# Fitting a nanobody to a DUF4404 protein

How does a binder cover oily side chains without stranding the charges around them? This helical site on a DUF4404 domain-containing protein from Pseudomonadota poses that problem, with leucines and a phenylalanine lying among acidic and basic residues. Nothing here is measured: structures and binding outcomes alike are computed.

Target: MAKDLNELRAVLDKLDAMVKSMSEMDAEILDFVEAHYPDALNDQKVLQAFKNIGDAEDELQRQLSLLRSRLAANIPELNG

Starting nanobody: QVQLQESGGGLVQAGGSLRLSCTASGRTSSVKLMGWFRQAPGKEREFVATVFRINSLTDYADSVKGRFTISRDNAKNTVYLQMNSLKPEDTAVYYCAAFPAVYSRNPERWDYWGQGTQVTVSS

In silico complex, binder last:
Amino acid sequence: MAKDLNELRAVLDKLDAMVKSMSEMDAEILDFVEAHYPDALNDQKVLQAFKNIGDAEDELQRQLSLLRSRLAANIPELNG
Amino acid sequence: QVQLQESGGGLVQAGGSLRLSCTASGRTSSVKLMGWFRQAPGKEREFVATVFRINSLTDYADSVKGRFTISRDNAKNTVYLQMNSLKPEDTAVYYCAAFPAVYSRNPERWDYWGQGTQVTVSS
Repeated sequence: MAKDLNELRAVLDKLDAMVKSMSEMDAEILDFVEAHYPDALNDQKVLQAFKNIGDAEDELQRQLSLLRSRLAANIPELNG
Repeated sequence: QVQLQESGGGLVQAGGSLRLSCTASGRTSSVKLMGWFRQAPGKEREFVATVFRINSLTDYADSVKGRFTISRDNAKNTVYLQMNSLKPEDTAVYYCAAFPAVYSRNPERWDYWGQGTQVTVSS
């Protein structure tokens, strides 16, 4: 439970770390497919799905940055 | 860890061409996506082009499509950016970057960056 500013910062940092973990899991999927089922990577729909997932992760990161900005505007101590 | 070294920047007249190169060294087996970003004075760093390690999957910013071509030589751990039909608005510091995951255009997410090479396009 985020009962003070340090706990709030820690939860926000954890959300950022979750986006990074999603990217790492995507890379694990790609590594597995490349190693064991490489013909699947010749399918443009598979390649497009990887790109779409990356685009979604980019958008999530953008929204998390926006959330931090909105909170900082309303909780000035969060910046400092 | 991955180190990136750019080369090929310089001064060129509008309508001219330049070819940038970037060589990765270090832990290069983890690099899946390489790309180029650029930053003009007073502006944010912006996406230019990416190339995926496999199947030569490429992507370009709308502003450079048809003029720039990205390519990659995995044996040399090198990525190239062929820039044709250059315009004054292409003037920027160009940064090579590497992303150890699958795909992104968002510079805030990329982990490894070169030091940049200046490209100046005179009218």

Numbering runs sequentially along each chain and follows no antibody scheme. Residues belong to the binder unless labelled as the target's. Each variant is built from and compared with the working design, the best so far.

## I54R and L57A

Q: In the CDR2 loop, I54 rests against target L30, E34 and L41, and L57 against target L47 and K51. True or false: I54R with L57A would favor binding?

A: False; the pair is predicted to disfavor it. R54 keeps target L41 and hydrogen-bonds to target N42 and the P38 backbone, while A57 reaches only target L47. The new bonds probably cannot repay the lost packing.

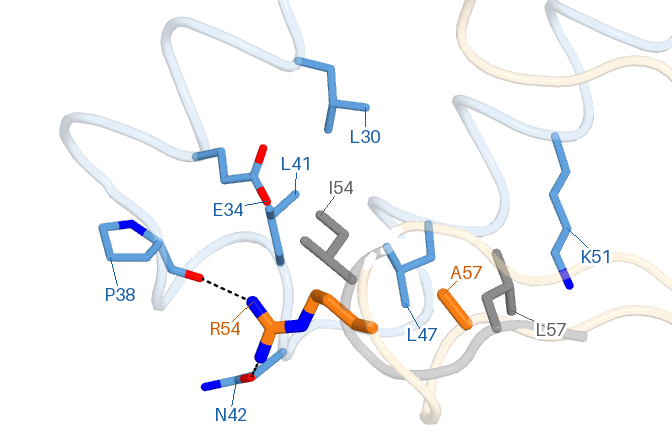
I54R and L57A near target L30, L41, L47 and K51, with old side chains gray, new ones orange and target residues blue. Only one of the repeated predictions is pictured each time, with dashes for its possible hydrogen bonds; the text counts only contacts that most of the models share.

## F52G and A101G

Q: F52 in CDR2 touches target L30, and A101 in CDR3 touches target S23. Does swapping both for glycine affect binding?

A: It seems to: predicted binding improves, and both swaps enter the working design. G52 has no lasting contact and G101 only grazes target S23, to which R109 loses its hydrogen bond. However, N106 gains one to the target D58 backbone, and E108 to target S65. Removing bulk may let CDR3 settle differently.

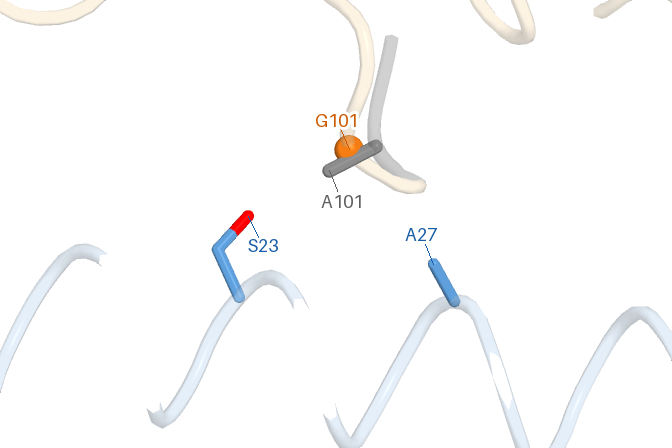
A101G beside target S23 and A27.

## L57D and Y103E

Q: L57 lies against target L47 and K51, and CDR3's Y103 against target K51 and G54. What do L57D and Y103E do to affinity?

A: Predicted affinity falls sharply. D57 merely brushes target K51, and E103 keeps that contact but loses target G54. Neither forms a salt bridge with the lysine, so the acids likely sacrifice nonpolar contact for little return.

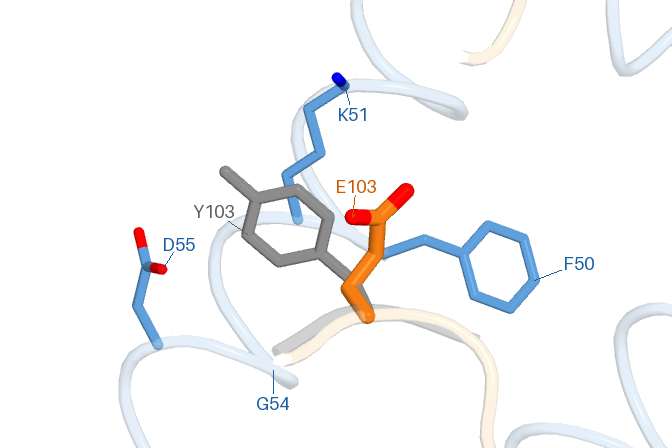
Y103E beside target K51 and G54.

## R53M and S104F

Q: R53 in CDR2 forms salt bridges with target D31 and E34, and S104 in CDR3 hydrogen-bonds to target D58. Is R53M with S104F a neutral change?

A: No, it is predicted to be highly detrimental. The binder cannot be placed reliably, so its new contacts are unknown. Methionine lacks arginine's charge, and phenylalanine replaces a small hydroxyl group with a bulky ring; either could be responsible.

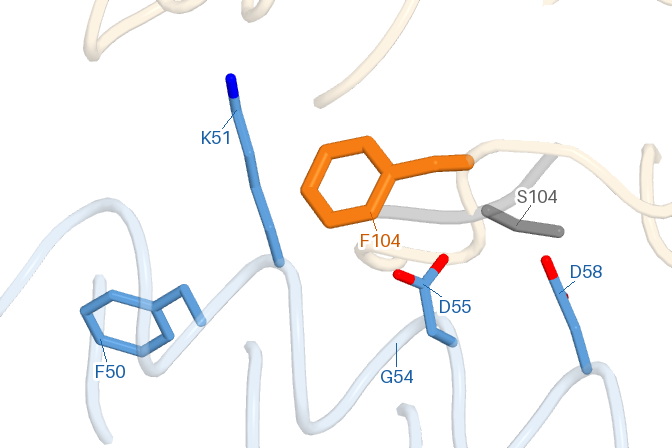
S104F near target G54 and D58, with the variant overlaid on the earlier design's pose.

## I54H and R109Y

Q: I54 now only skims target E34, while CDR3's R109 touches target Q61 and forms salt bridges with target E57 and D58. Is binding impaired by I54H with R109Y?

A: Yes, severely, in the prediction, and no dependable bound arrangement emerges. Losing a positive charge beside two acids is a plausible cause, though histidine may contribute.

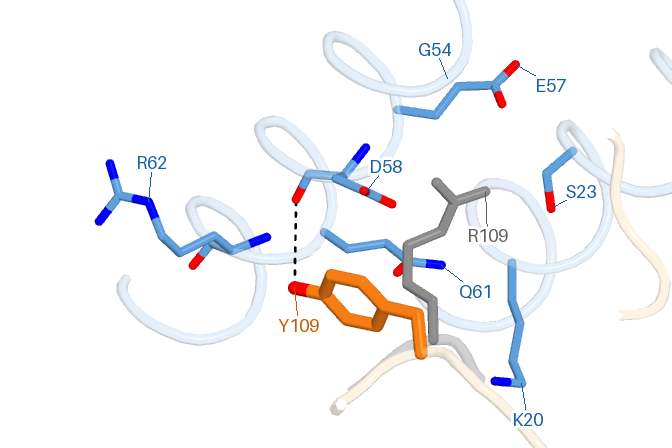
R109Y with target E57, D58 and Q61.

## N55V and P100T

Q: N55 in CDR2 has no stable target contact, and P100 in CDR3 just reaches target A27. True or false: N55V with P100T would favor binding?

A: True, as modelled, and both join the working design. V55 nestles against target L41 and L47, while T100 grazes target K20 and A27. I54 regains target L30 and R109 its bond to target S23, although V102 loses target A27. Covering the leucines with valine likely helps, but its share cannot be separated from threonine's.

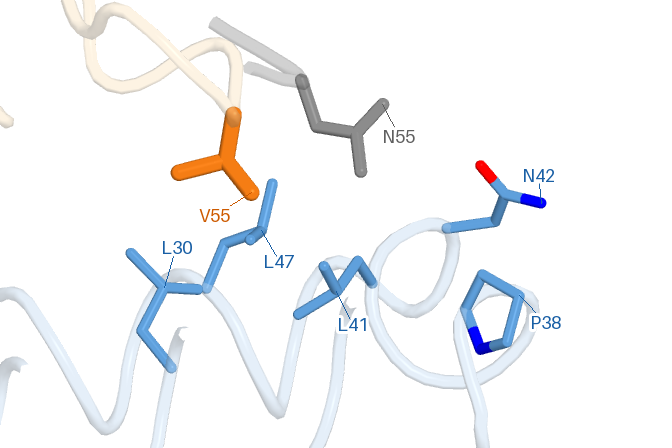
N55V beside target L41 and L47.

## K32F and F99H

Q: K32 in CDR1 lies along target A27 and L30 and pairs with the charge of target D31; F99 in CDR3 brushes target S23. Do K32F and F99H affect binding?

A: They seem to: predicted binding weakens. F32 touches target A27 and D31 without a salt bridge, and H99 remains peripheral. R105 also loses a salt bridge to target D55, and N106 its bond to the target D58 backbone. Lysine probably suits position 32 by offering both a carbon chain and a charge.

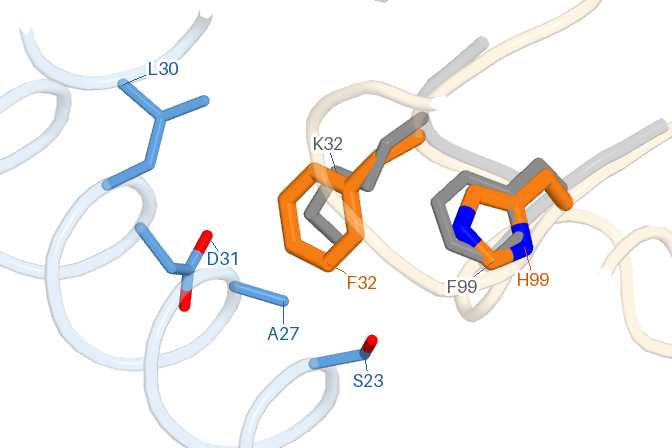
K32F and F99H near target S23, A27, L30 and D31.

## V102E and R109D

Q: CDR3's V102 sits against target D26, L30 and F50. R109 pairs with target E57 and D58 and hydrogen-bonds to target S23 and the G54 backbone. How do V102E and R109D change affinity?

A: Computed affinity drops steeply, leaving no trustworthy pose. Both swaps put acids where target acids were close neighbors, so repulsion is a likely explanation, along with the cost of burying charge at position 102.

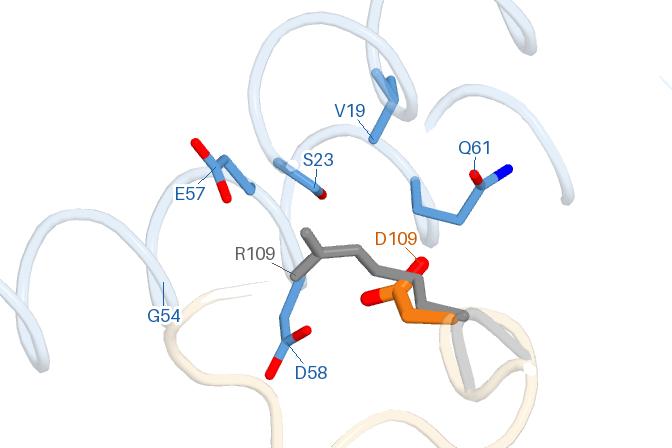
R109D near target E57 and D58, with the variant overlaid on the earlier design's pose.

## L57Y and S104H

Q: L57 contacts target L47 and K51, and S104 hydrogen-bonds to target D58. Is L57Y with S104H neutral for binding?

A: No, the predicted harm is large. The binder's placement is too uncertain to assign contacts. Both swaps introduce rings, which may not fit where leucine and serine do.

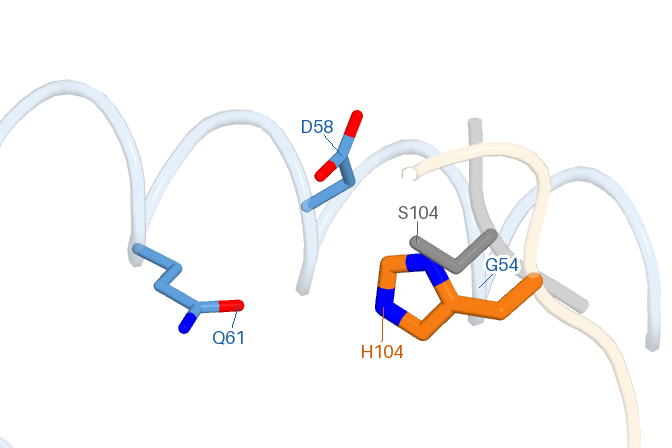
S104H with target G54, D58 and Q61.

## T58N and R105T

Q: The backbone of CDR2's T58 hydrogen-bonds to target K51. CDR3's R105 forms a salt bridge with target D55, and its backbone bonds to target D58. Do T58N and R105T impair binding?

A: No, predicted binding is preserved, and the working design stays unchanged. N58 makes no persistent contact, and T105 loses the salt bridge but keeps the backbone bond. That bridge appears dispensable, perhaps because water competes for the charges.

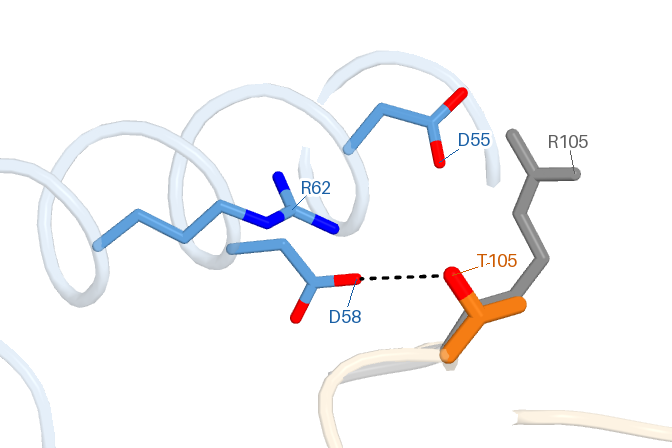
R105T beside target D55, D58 and R62.

## V55W and L57F

Q: V55 covers target L41 and L47, and L57 meets target L47 and K51. True or false: V55W with L57F would favor binding?

A: False; weaker binding is expected. W55 trades target L41 for L30, F57 keeps only target K51, and I54 loses target L30. Two CDR3 links, to target D55 and D58, also disappear. The rings seem to disrupt packing that smaller side chains share well.

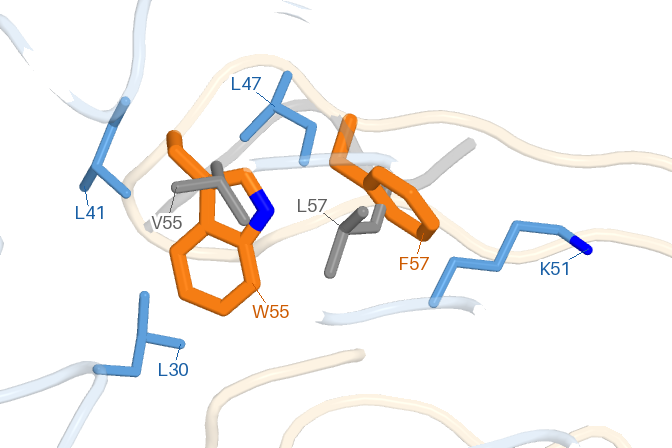
V55W and L57F with target L30, L41, L47 and K51.

## I54V and V55I

Q: I54 touches target L30 and E34, and V55 touches target L41 and L47. Does I54V with V55I affect binding?

A: It doesn't appear to in the prediction, and neither swap is kept. V54 holds the same partners, I55 adds target L30, and R105 loses its salt bridge. This patch seems to tolerate modest exchanges among branched nonpolar residues.

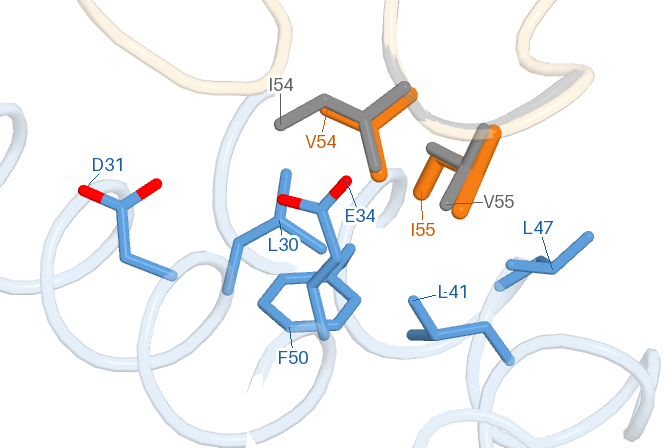
I54V and V55I near target L30, E34, L41 and L47.

## V55I and G101A

Q: V55 rests on target L41 and L47, while G101 scarcely meets target S23. What is the effect of V55I with G101A on affinity?

A: Modelled affinity decreases. I55 again adds target L30, and A101 presses on target S23. R105's bridge and N106's bond to the target D58 backbone are lost. Since V55I is tolerated alongside I54V, suspicion falls on alanine's methyl group, though neither swap is tested alone.

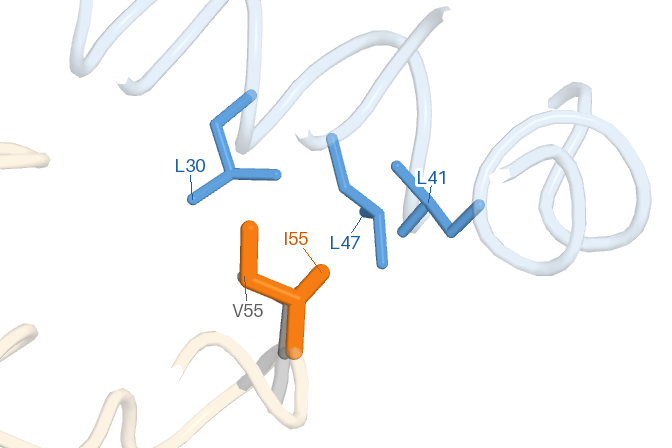
V55I beside target L30, L41 and L47.

## L57Y and G101L

Q: L57 leans on target L47 and K51, and G101 grazes target S23. Is L57Y with G101L a neutral change?

A: No, it is computed to be strongly detrimental. Y57 keeps both partners, L101 contacts target S23 and E24, and V102 regains target A27. Yet I54 loses target L30, and the same R105 and N106 links break. The added bulk may shift the binder out of its fit.

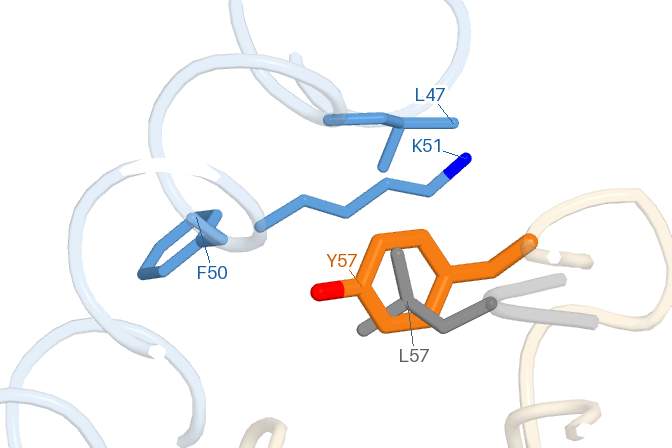
L57Y beside target L47, F50 and K51.

## S56G and D59G

Q: In CDR2, S56 lightly touches target L47, and D59 target K51. Is binding impaired by swapping both for glycine?

A: No, it is predicted to hold steady, and the working design stands. G56 brushes target L47 and K51, G59 has no consistent contact, and V102 regains target A27. These marginal side chains probably contribute little.

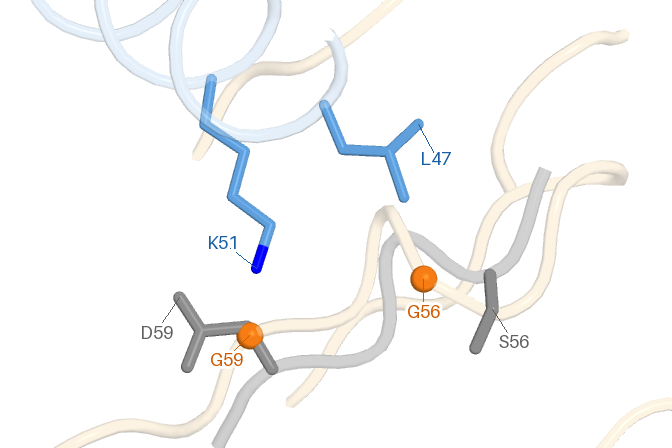
S56G and D59G near target L47 and K51.

## G101L and Y103H

Q: G101 skims target S23, and Y103 lies over target K51 and G54. True or false: G101L with Y103H would favor binding?

A: False; the pair is predicted to disfavor it. L101 meets target S23 and E24, and H103 keeps tyrosine's partners while hydrogen-bonding to target D55. But D59 approaches the like charge of target D55, and N106, E108 and R109 each lose a hydrogen bond. Bulk at 101 may again displace CDR3, though histidine could share the blame.

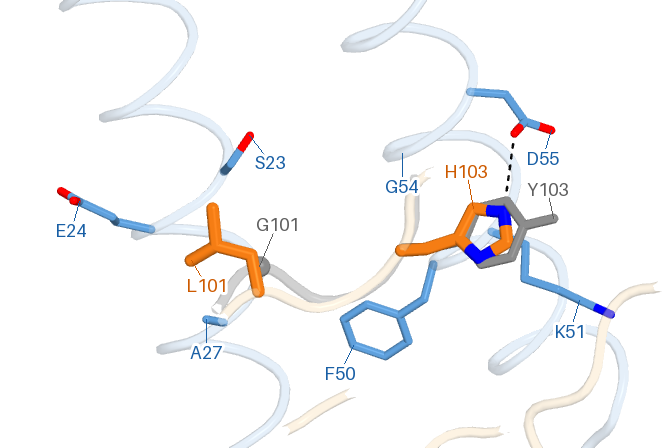
G101L and Y103H with target S23, E24, K51, G54 and D55.

## The design with F52G, N55V, P100T and A101G

The best design carries these four swaps. It is predicted to bind far better than the start, with a confidently modelled interface.

Final nanobody: QVQLQESGGGLVQAGGSLRLSCTASGRTSSVKLMGWFRQAPGKEREFVATVGRIVSLTDYADSVKGRFTISRDNAKNTVYLQMNSLKPEDTAVYYCAAFTGVYSRNPERWDYWGQGTQVTVSS

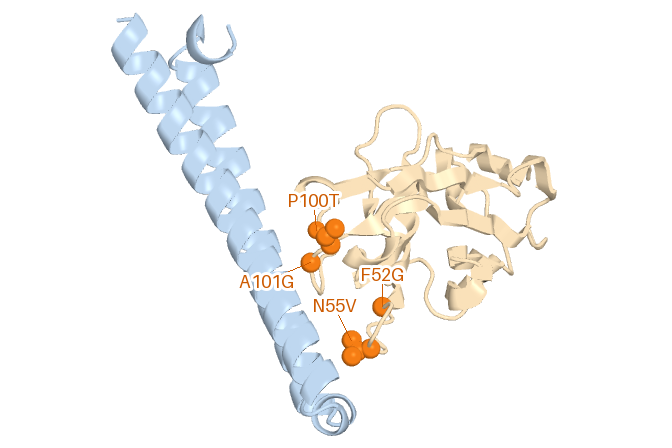
The final complex, with the target pale blue, the binder pale orange and side chains that differ from the start as orange spheres.

## What this target wants

Because the swaps come in pairs, preferences at single positions are inferences. The predictions favor branched nonpolar residues at 54, 55 and 57 over target L30, L41 and L47, with V102 against target L30 and F50, and Y103 over target K51 and G54.

Around that patch they favor complementary charges: K32 for target D31, and R109 for target E57 and D58. D111 also pairs with target K20, though it is never varied. Small, polar S104 and the backbone at 105 and 106 hydrogen-bond to target D58, and glycine at 101 appears to give this loop room.

The predictions disfavor variants with acids at 57, 102, 103 or 109, rings at 32, 55, 57 or 104, or larger residues at 101. An extra contact is worth little when it unsettles the rest of the interface.